Swapping side chains in an antibody Fv against ribosomal protein bS18

The target is small ribosomal subunit protein bS18 from the Terrabacteria group: MNNKNTNNRKGRGNKKCFFKENKFEYIDYKNVELLSRFVSNSNGKILPTRITGTSAKWQRKLATAIKRSREMGLMPYYTR

The starting Fv, numbered sequentially along each chain, is: VH: EVQLVESGGGLVQPGGSLRLSCAASGYDIKGYAIHWVRQAPGKGLEWIGGINAKTGLRIFSPKFKGRFTISADTSKNTAYLQMNSLRAEDTAVYYCARAESKAPWAYWGQGTLVTVSS VL: DIQMTQSPSSLSASVGDRVTITCRASSSFILNFPHWYQQKPGKAPKLLIYSNDNLLSGVPSRFSGSRSGTDFTLTISSLQPEDFATYYCQQYTGQLTFGQGTKVEIK

Computed backbone of the complex, before any changes:
Amino acid sequence: MNNKNTNNRKGRGNKKCFFKENKFEYIDYKNVELLSRFVSNSNGKILPTRITGTSAKWQRKLATAIKRSREMGLMPYYTR
Amino acid sequence: EVQLVESGGGLVQPGGSLRLSCAASGYDIKGYAIHWVRQAPGKGLEWIGGINAKTGLRIFSPKFKGRFTISADTSKNTAYLQMNSLRAEDTAVYYCARAESKAPWAYWGQGTLVTVSS
Amino acid sequence: DIQMTQSPSSLSASVGDRVTITCRASSSFILNFPHWYQQKPGKAPKLLIYSNDNLLSGVPSRFSGSRSGTDFTLTISSLQPEDFATYYCQQYTGQLTFGQGTKVEIK
Repeated sequence: MNNKNTNNRKGRGNKKCFFKENKFEYIDYKNVELLSRFVSNSNGKILPTRITGTSAKWQRKLATAIKRSREMGLMPYYTR
Repeated sequence: EVQLVESGGGLVQPGGSLRLSCAASGYDIKGYAIHWVRQAPGKGLEWIGGINAKTGLRIFSPKFKGRFTISADTSKNTAYLQMNSLRAEDTAVYYCARAESKAPWAYWGQGTLVTVSS
Repeated sequence: DIQMTQSPSSLSASVGDRVTITCRASSSFILNFPHWYQQKPGKAPKLLIYSNDNLLSGVPSRFSGSRSGTDFTLTISSLQPEDFATYYCQQYTGQLTFGQGTKVEIK
């Protein structure tokens, strides 16, 4: 058994919520740089929790922040 | 043609209040956010805040939160800036501008002068 | 908060000169591409360039924008008499902010 390969491959379950890990209290919808990290470059959809590890609570807050950013004309709507 | 026209400026004493209007024509204000920016004489541009008239969502620079409020009346196609507890340093030309995600703030009003002086 | 530091605060140049104006962001960001405005005395600001390097329709091609790291540059390749104005950068990471402005004067 290859002990080296087992140790080098961290488990897939190490997806931790960015907002929890960094002790966020709120998501600032004016921070387009941050919000854009959670949006697909190709279609503008919010990346799913299985990819980002974002908790359900923070995923809802993130979606709200992105909606508000777009409503204020800060962040584009990505449509095909 | 899209136009924004500010009005309501004038001379006001310190501690006073004033409401500015941003009348939009050529489009429906529910379609785009409107932002307020001011410029003191000889100084640079300073962002105040904005409103989405469709949803009522507002944002403010922390500097102005509490003294200034922003509202809109969609039936009059007009946004408003209410300024309270005015100080001499609030003397400026006040502009409104329409925000867009791809070419933001291509449409500005001509500005309205507010002078706060005893 | 993210600050835009615009330099120089003023410059003097002759017609035909190449002029550069720089906005430096106080922190690194990927998607905060500044917008550039021209303002003449007594007039509202006029959008020239949006999202770093997109020239607004009707703006002369002598205007261009570029980026190197956190430095964003507006260039006027051959200054004309009508380019005498104050120029502002704008970005909106954190808060909507404008640079302090650069006054371009004819020498």

All structures and outcomes here come from computer prediction, and none from measurement at the bench.

In the starting design, VH A33 in CDR-H1 rests against target M72, and VL F29 in CDR-L1 lies against target E33. What happens with the swaps VH A33D and VL F29R?

Result: The mutant is predicted to bind worse, and the model cannot place it reliably. Arginine could in principle pair with the target's glutamate, but aspartate beside a methionine may bury a charge without a partner. Either swap could be responsible.

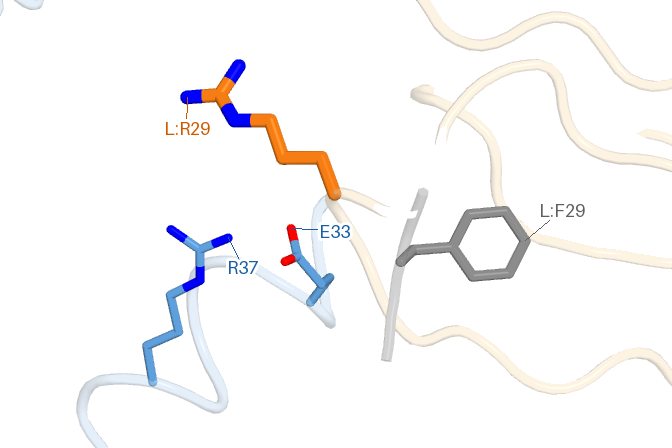
VL F29R near target E33 and R37, with the mutant overlaid on the earlier pose; in close-ups the old side chain is gray, the new one orange and the target blue. In every panel, a dashed line is a polar contact in that particular model; the text counts only contacts that most of the models share.

VH G50 in CDR-H2 grazes target M72, while VL Y92 in CDR-L3 sits against target L74. How does a mutant with VH G50L and VL Y92L compare with the starting design?

Result: Predicted affinity decreases, and no dependable pose emerges. Leucine may need room that glycine leaves free, or it may cover target L74 less well than an aromatic ring does.

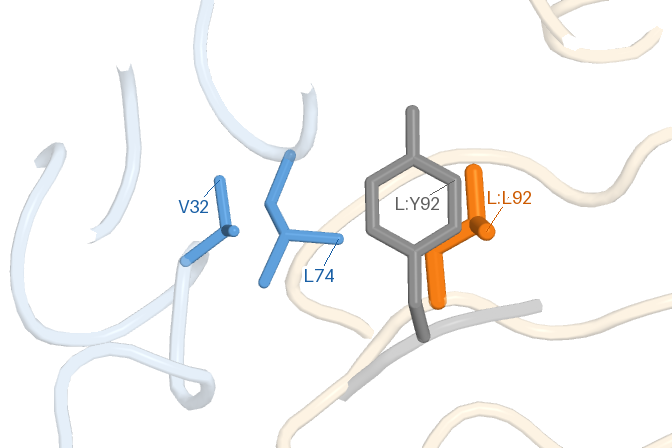
VL Y92L with target V32 and L74, the mutant overlaid on the earlier pose.

VH I51 in CDR-H2 makes only faint contact with target M72, as does VL T93 in CDR-L3 with target K30. What do VH I51L and VL T93I do?

Result: The pair is predicted to be neutral. VH L51 stays marginal, while VL I93 meets target V32 and E33. The pose moves, adding contacts for VL F29 and Y92 but breaking the backbone hydrogen bond between VL G94 and target K30. Gains and losses may cancel, and the starting design is kept.

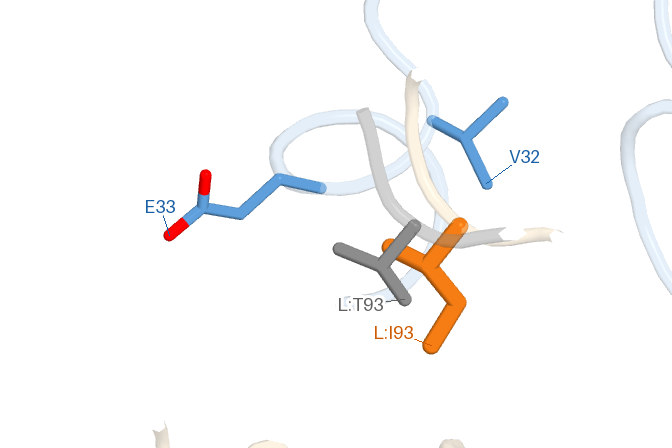
VL T93I with target V32 and E33, the old binder overlaid on the new pose.

VH E100 in CDR-H3 brushes target G73, and VL I30 in CDR-L1 brushes target E33. What is the effect of VH E100S with VL I30A?

Result: Predicted affinity is about unchanged. The serine still skims target G73, the alanine has no consistent partner, and VL G94 again loses its hydrogen bond. Neither original side chain seems to contribute much.

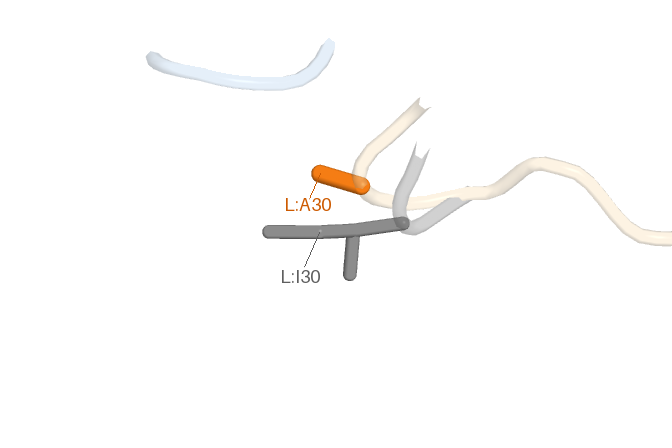
VL I30A, the old binder overlaid on the new pose, with no target residue near enough to draw.

VL Q95 in CDR-L3 only just reaches target K30. How does the single swap VL Q95Y fare?

Result: It is predicted to bind about as well as the starting design, which stays in place. Its pose is uncertain, so what the tyrosine touches is unknown.

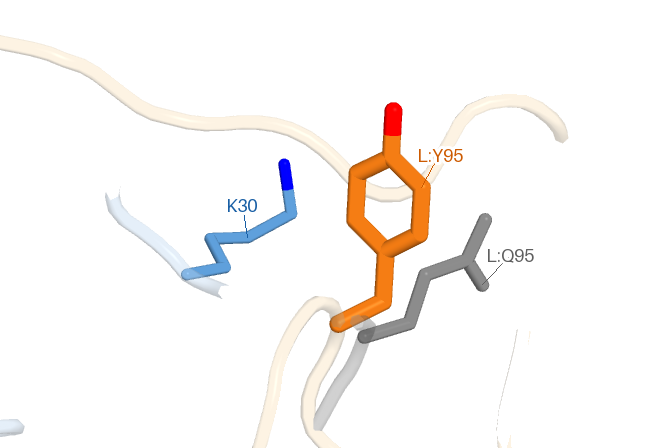
VL Q95Y beside target K30, the mutant overlaid on the earlier pose.

VH N52 in CDR-H2 lies against target E71 and hydrogen-bonds to its backbone. VL L31 in CDR-L1 leans on target S36. What follows from VH N52L and VL L31H?

Result: The pair is predicted to stabilize the complex, and the mutant becomes the best design so far. VH L52 gives up the hydrogen bond but contacts target E71 and M72. VL H31 hydrogen-bonds to target N41 and to the backbone of target S36. The pose shifts, and VH K54 forms a salt bridge with target E71, VL F33 reaches target T79, and VL Y92 reaches target P76. VH L57 leaves target M72, and the VL G94 hydrogen bond is lost. Histidine plausibly suits this polar patch better than leucine, though the other swap or the new pose could account for the gain.

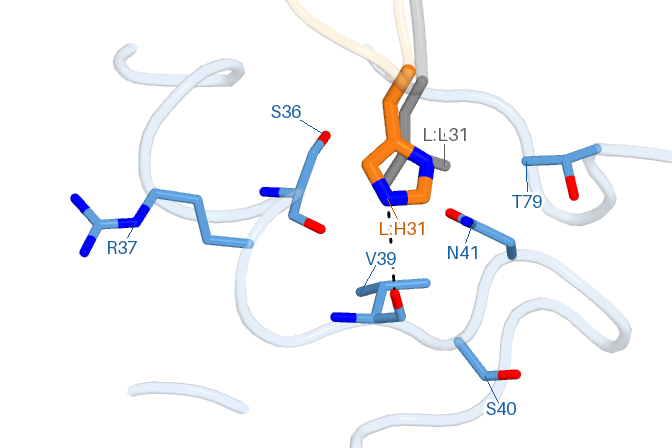
VL L31H among target S36, R37, V39, S40, N41 and T79, the old binder overlaid on the new pose.

In that design, VH G31 in CDR-H1 has no regular contact with the target, and VL S51 in CDR-L2 grazes target P76. What comes of adding VH G31D and VL S51N?

Result: Predicted affinity increases, and both swaps are carried forward. The contacts do not explain why: the aspartate has no lasting partner, the asparagine remains marginal, and VH L52 loses touch with target M72. Long-range attraction between aspartate and this basic target is one untested possibility.

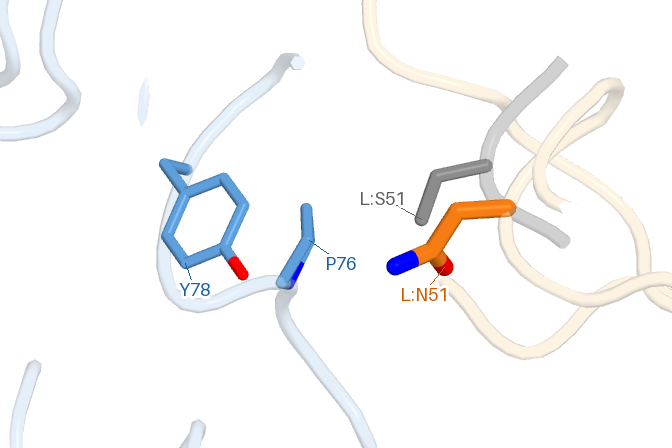
VL S51N near target P76 and Y78.

VH S101 in CDR-H3 now sits against target Y77. What does VH S101K do?

Result: This mutant is a better predicted binder and takes over as the best design so far. The lysine keeps the same partner, and here the gain belongs to a single swap. Its long side chain may cover more of the tyrosine, and its charge could interact favorably with the ring.

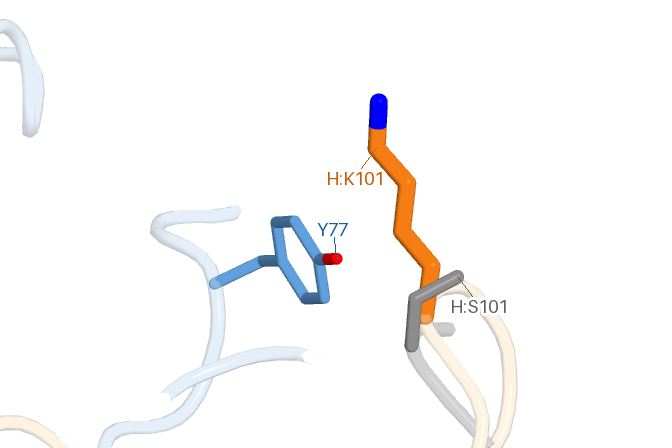
VH S101K beside target Y77.

VH R58 in CDR-H2 hydrogen-bonds through its backbone to target Y29, and VL N51 lightly touches target P76, Y77 and T79. How do VH R58F and VL N51L change matters?

Result: Together they are predicted to be deleterious. The backbone bond survives, VL L51 settles against target P76, and VH L57 regains target M72, but VL F29 loses its contact with target V32. An exposed, partly polar edge may suit asparagine better than leucine, although losing the arginine could matter as much.

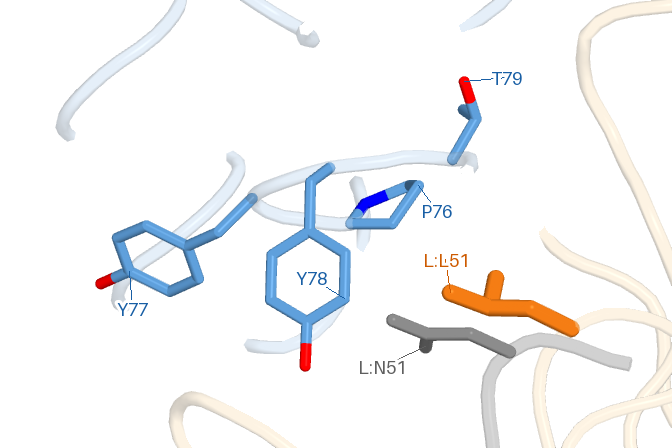
VL N51L with target P76, Y77, Y78 and T79.

VH H35 in CDR-H1 hydrogen-bonds to the backbone of target M72, the residue that VH G50 skims. What is expected of VH H35F with VH G50L?

Result: The mutant is predicted to bind far worse, with no trustworthy pose. Phenylalanine cannot make the histidine's hydrogen bond, and leucine probably crowds the same spot. Both mutants containing VH G50L lose ground, but neither tests it alone.

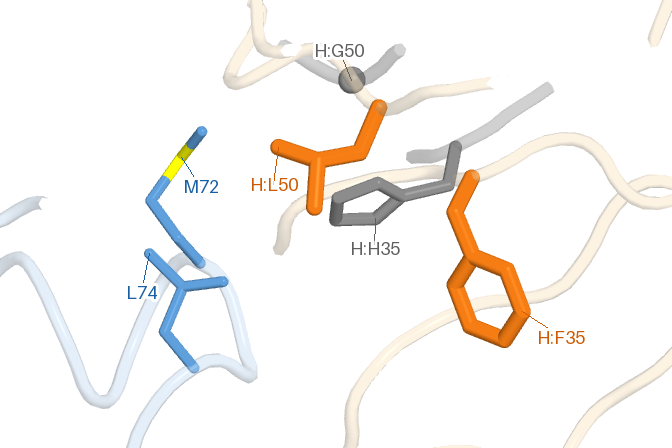
VH G50L and VH H35F with target M72 and L74.

VH A33 still rests against target M72. What happens with VH A33F alone?

Result: The swap is predicted to destabilize the complex greatly, and the model finds no convincing placement. A hydrophobic partner for methionine sounds reasonable, but the space probably fits only a small side chain. That reading also fits the earlier mutant with aspartate here.

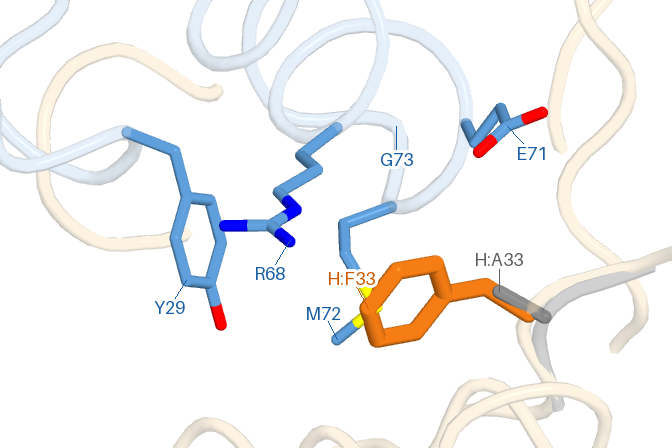
VH A33F among target Y29, R68, E71, M72 and G73, the mutant overlaid on the earlier pose.

VL F33 in CDR-L1 lies against target L74 and P76, next to the stretch that VL N51 brushes. How does the mutant with VL F33I and VL N51Y perform?

Result: It is a poorer predicted binder. VL I33 contacts target T79 instead, and VL Y51 meets target P76. VL Y92 loses its contact with target V32 and its hydrogen bond to the backbone of target K30. New contacts from VL Y92 to target P76 and VL T93 to target V32 apparently do not compensate. The phenylalanine may be needed to cover the hydrophobic patch, or VL position 51 may disfavor bulkier, less polar residues.

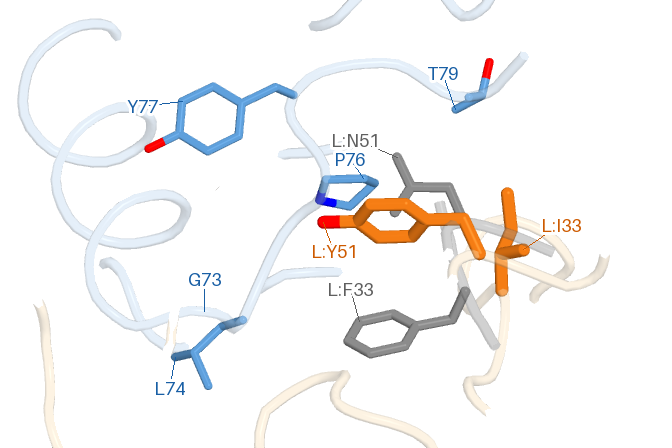
VL N51Y and VL F33I with target G73, L74, P76, Y77 and T79.

VH T55 in CDR-H2 has no persistent partner on the target. What does VH T55Y do to the complex?

Result: The swap is predicted to be neutral and is not kept. The tyrosine lies against target R68 and E71 and hydrogen-bonds to the latter, while VH L52 regains target M72. Extra contacts need not help, perhaps because these charged residues are already well served by water.

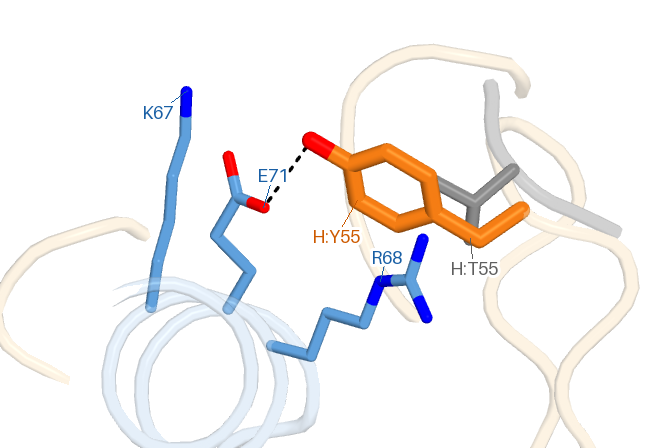
VH T55Y near target K67, R68 and E71.

In CDR-L1, VL F29 covers target V32 and E33, while VL N32 sits against target P76 and hydrogen-bonds to its backbone. What is the outcome of VL F29S with VL N32H?

Result: Predicted affinity decreases sharply. The serine hardly reaches target E33. The histidine stays against target P76 but hydrogen-bonds to target S36 instead. The pose moves, and VL Y92 trades target K30 and V32 for P76, while VH L57 regains target M72. Losing both aromatic cover and a backbone bond may loosen this side of the interface, though the two effects cannot be separated.

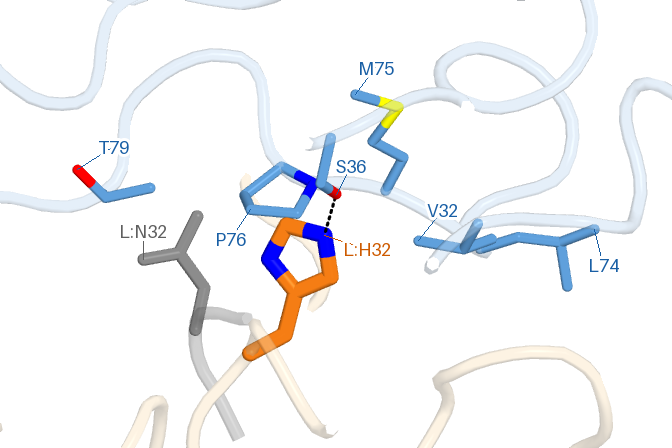
VL N32H among target V32, S36, L74, M75, P76 and T79, the old binder overlaid on the new pose.

VL Y50 is a framework residue with no sustained target contact. How does VL Y50D fare?

Result: It is predicted to destabilize the complex. The aspartate finds no partner either. VL H31 recovers hydrogen bonds to target S36 and N41 that had lapsed in the best design so far, but VL Y92 again exchanges target K30 and V32 for P76. The effect looks indirect, as though the tyrosine supports the neighboring loops.

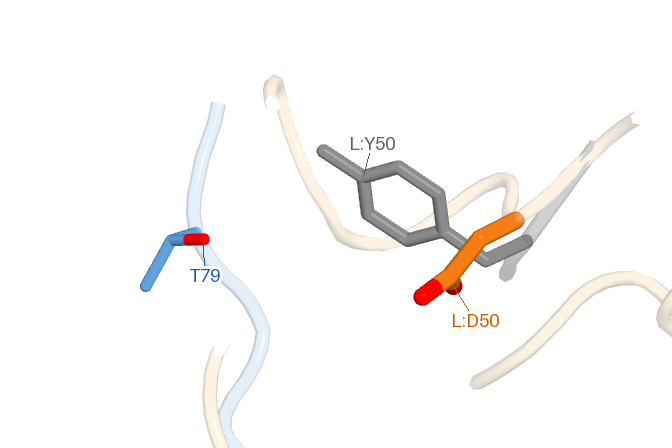
VL Y50D near target T79.

VL Y92 hydrogen-bonds to the backbone of target K30 and contacts target V32 and L74, while the backbone of VH R58 binds target Y29. What do VH R58H and VL Y92K do?

Result: The mutant is predicted to bind worse. VH H58 keeps the backbone bond, but VL K92 only skims target V32, G73, L74 and P76. VL F29 loses target V32, although VH L57 and VL H31 gain contacts. Lysine, like leucine earlier, probably cannot replace a ring that both packs and hydrogen-bonds. However, both mutants lacking VH R58 also fare worse, so that swap may share the blame.

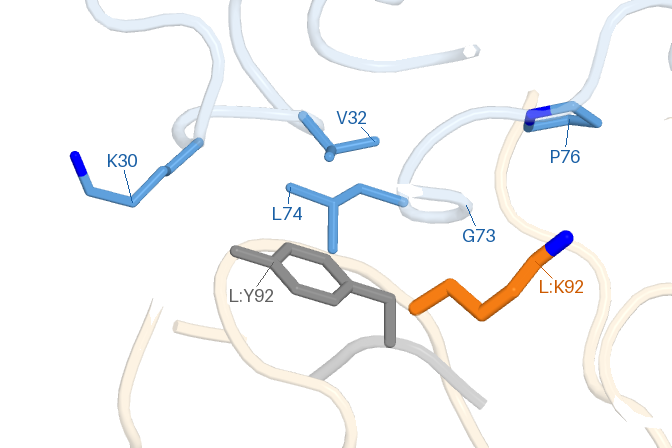
VL Y92K with target K30, V32, G73, L74 and P76.

The best design overall carries VH G31D, N52L and S101K with VL L31H and S51N. It is predicted to bind far better than the starting design, and its modelled interface is moderately confident. Its sequence is: VH: EVQLVESGGGLVQPGGSLRLSCAASGYDIKDYAIHWVRQAPGKGLEWIGGILAKTGLRIFSPKFKGRFTISADTSKNTAYLQMNSLRAEDTAVYYCARAEKKAPWAYWGQGTLVTVSS VL: DIQMTQSPSSLSASVGDRVTITCRASSSFIHNFPHWYQQKPGKAPKLLIYNNDNLLSGVPSRFSGSRSGTDFTLTISSLQPEDFATYYCQQYTGQLTFGQGTKVEIK

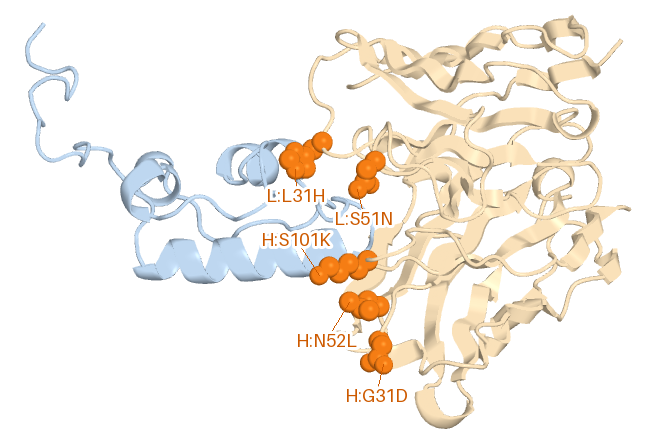
The whole final complex, with the target pale blue, the binder pale orange and the side chains that differ from the start as orange spheres.

The predictions favor a close fit around target M72, with small residues at VH 33 and 50, a hydrogen-bonding histidine at VH 35, and VH I59 alongside. Nearby, VH L52 and a salt bridge from VH K54 engage target E71. Across target V32, L74 and P76, they favor aromatic rings at VL 29, 33 and 92, with VL Y92 and N32 also bonding to the target's backbone. At the edges, they favor lysine at VH 101 against target Y77, histidine at VL 31 by target S36, and asparagine at VL 51, while VL D53 pairs with target R80. Many of these preferences rest on paired swaps and remain tentative.

The clearest thing to avoid is bulk at VH 33. The predictions also argue against aspartate in place of VL Y50 and, less directly, against removing the VL interface rings or VH R58. Added contacts at the rim, such as those of tyrosine at VH 55, do not by themselves raise predicted affinity.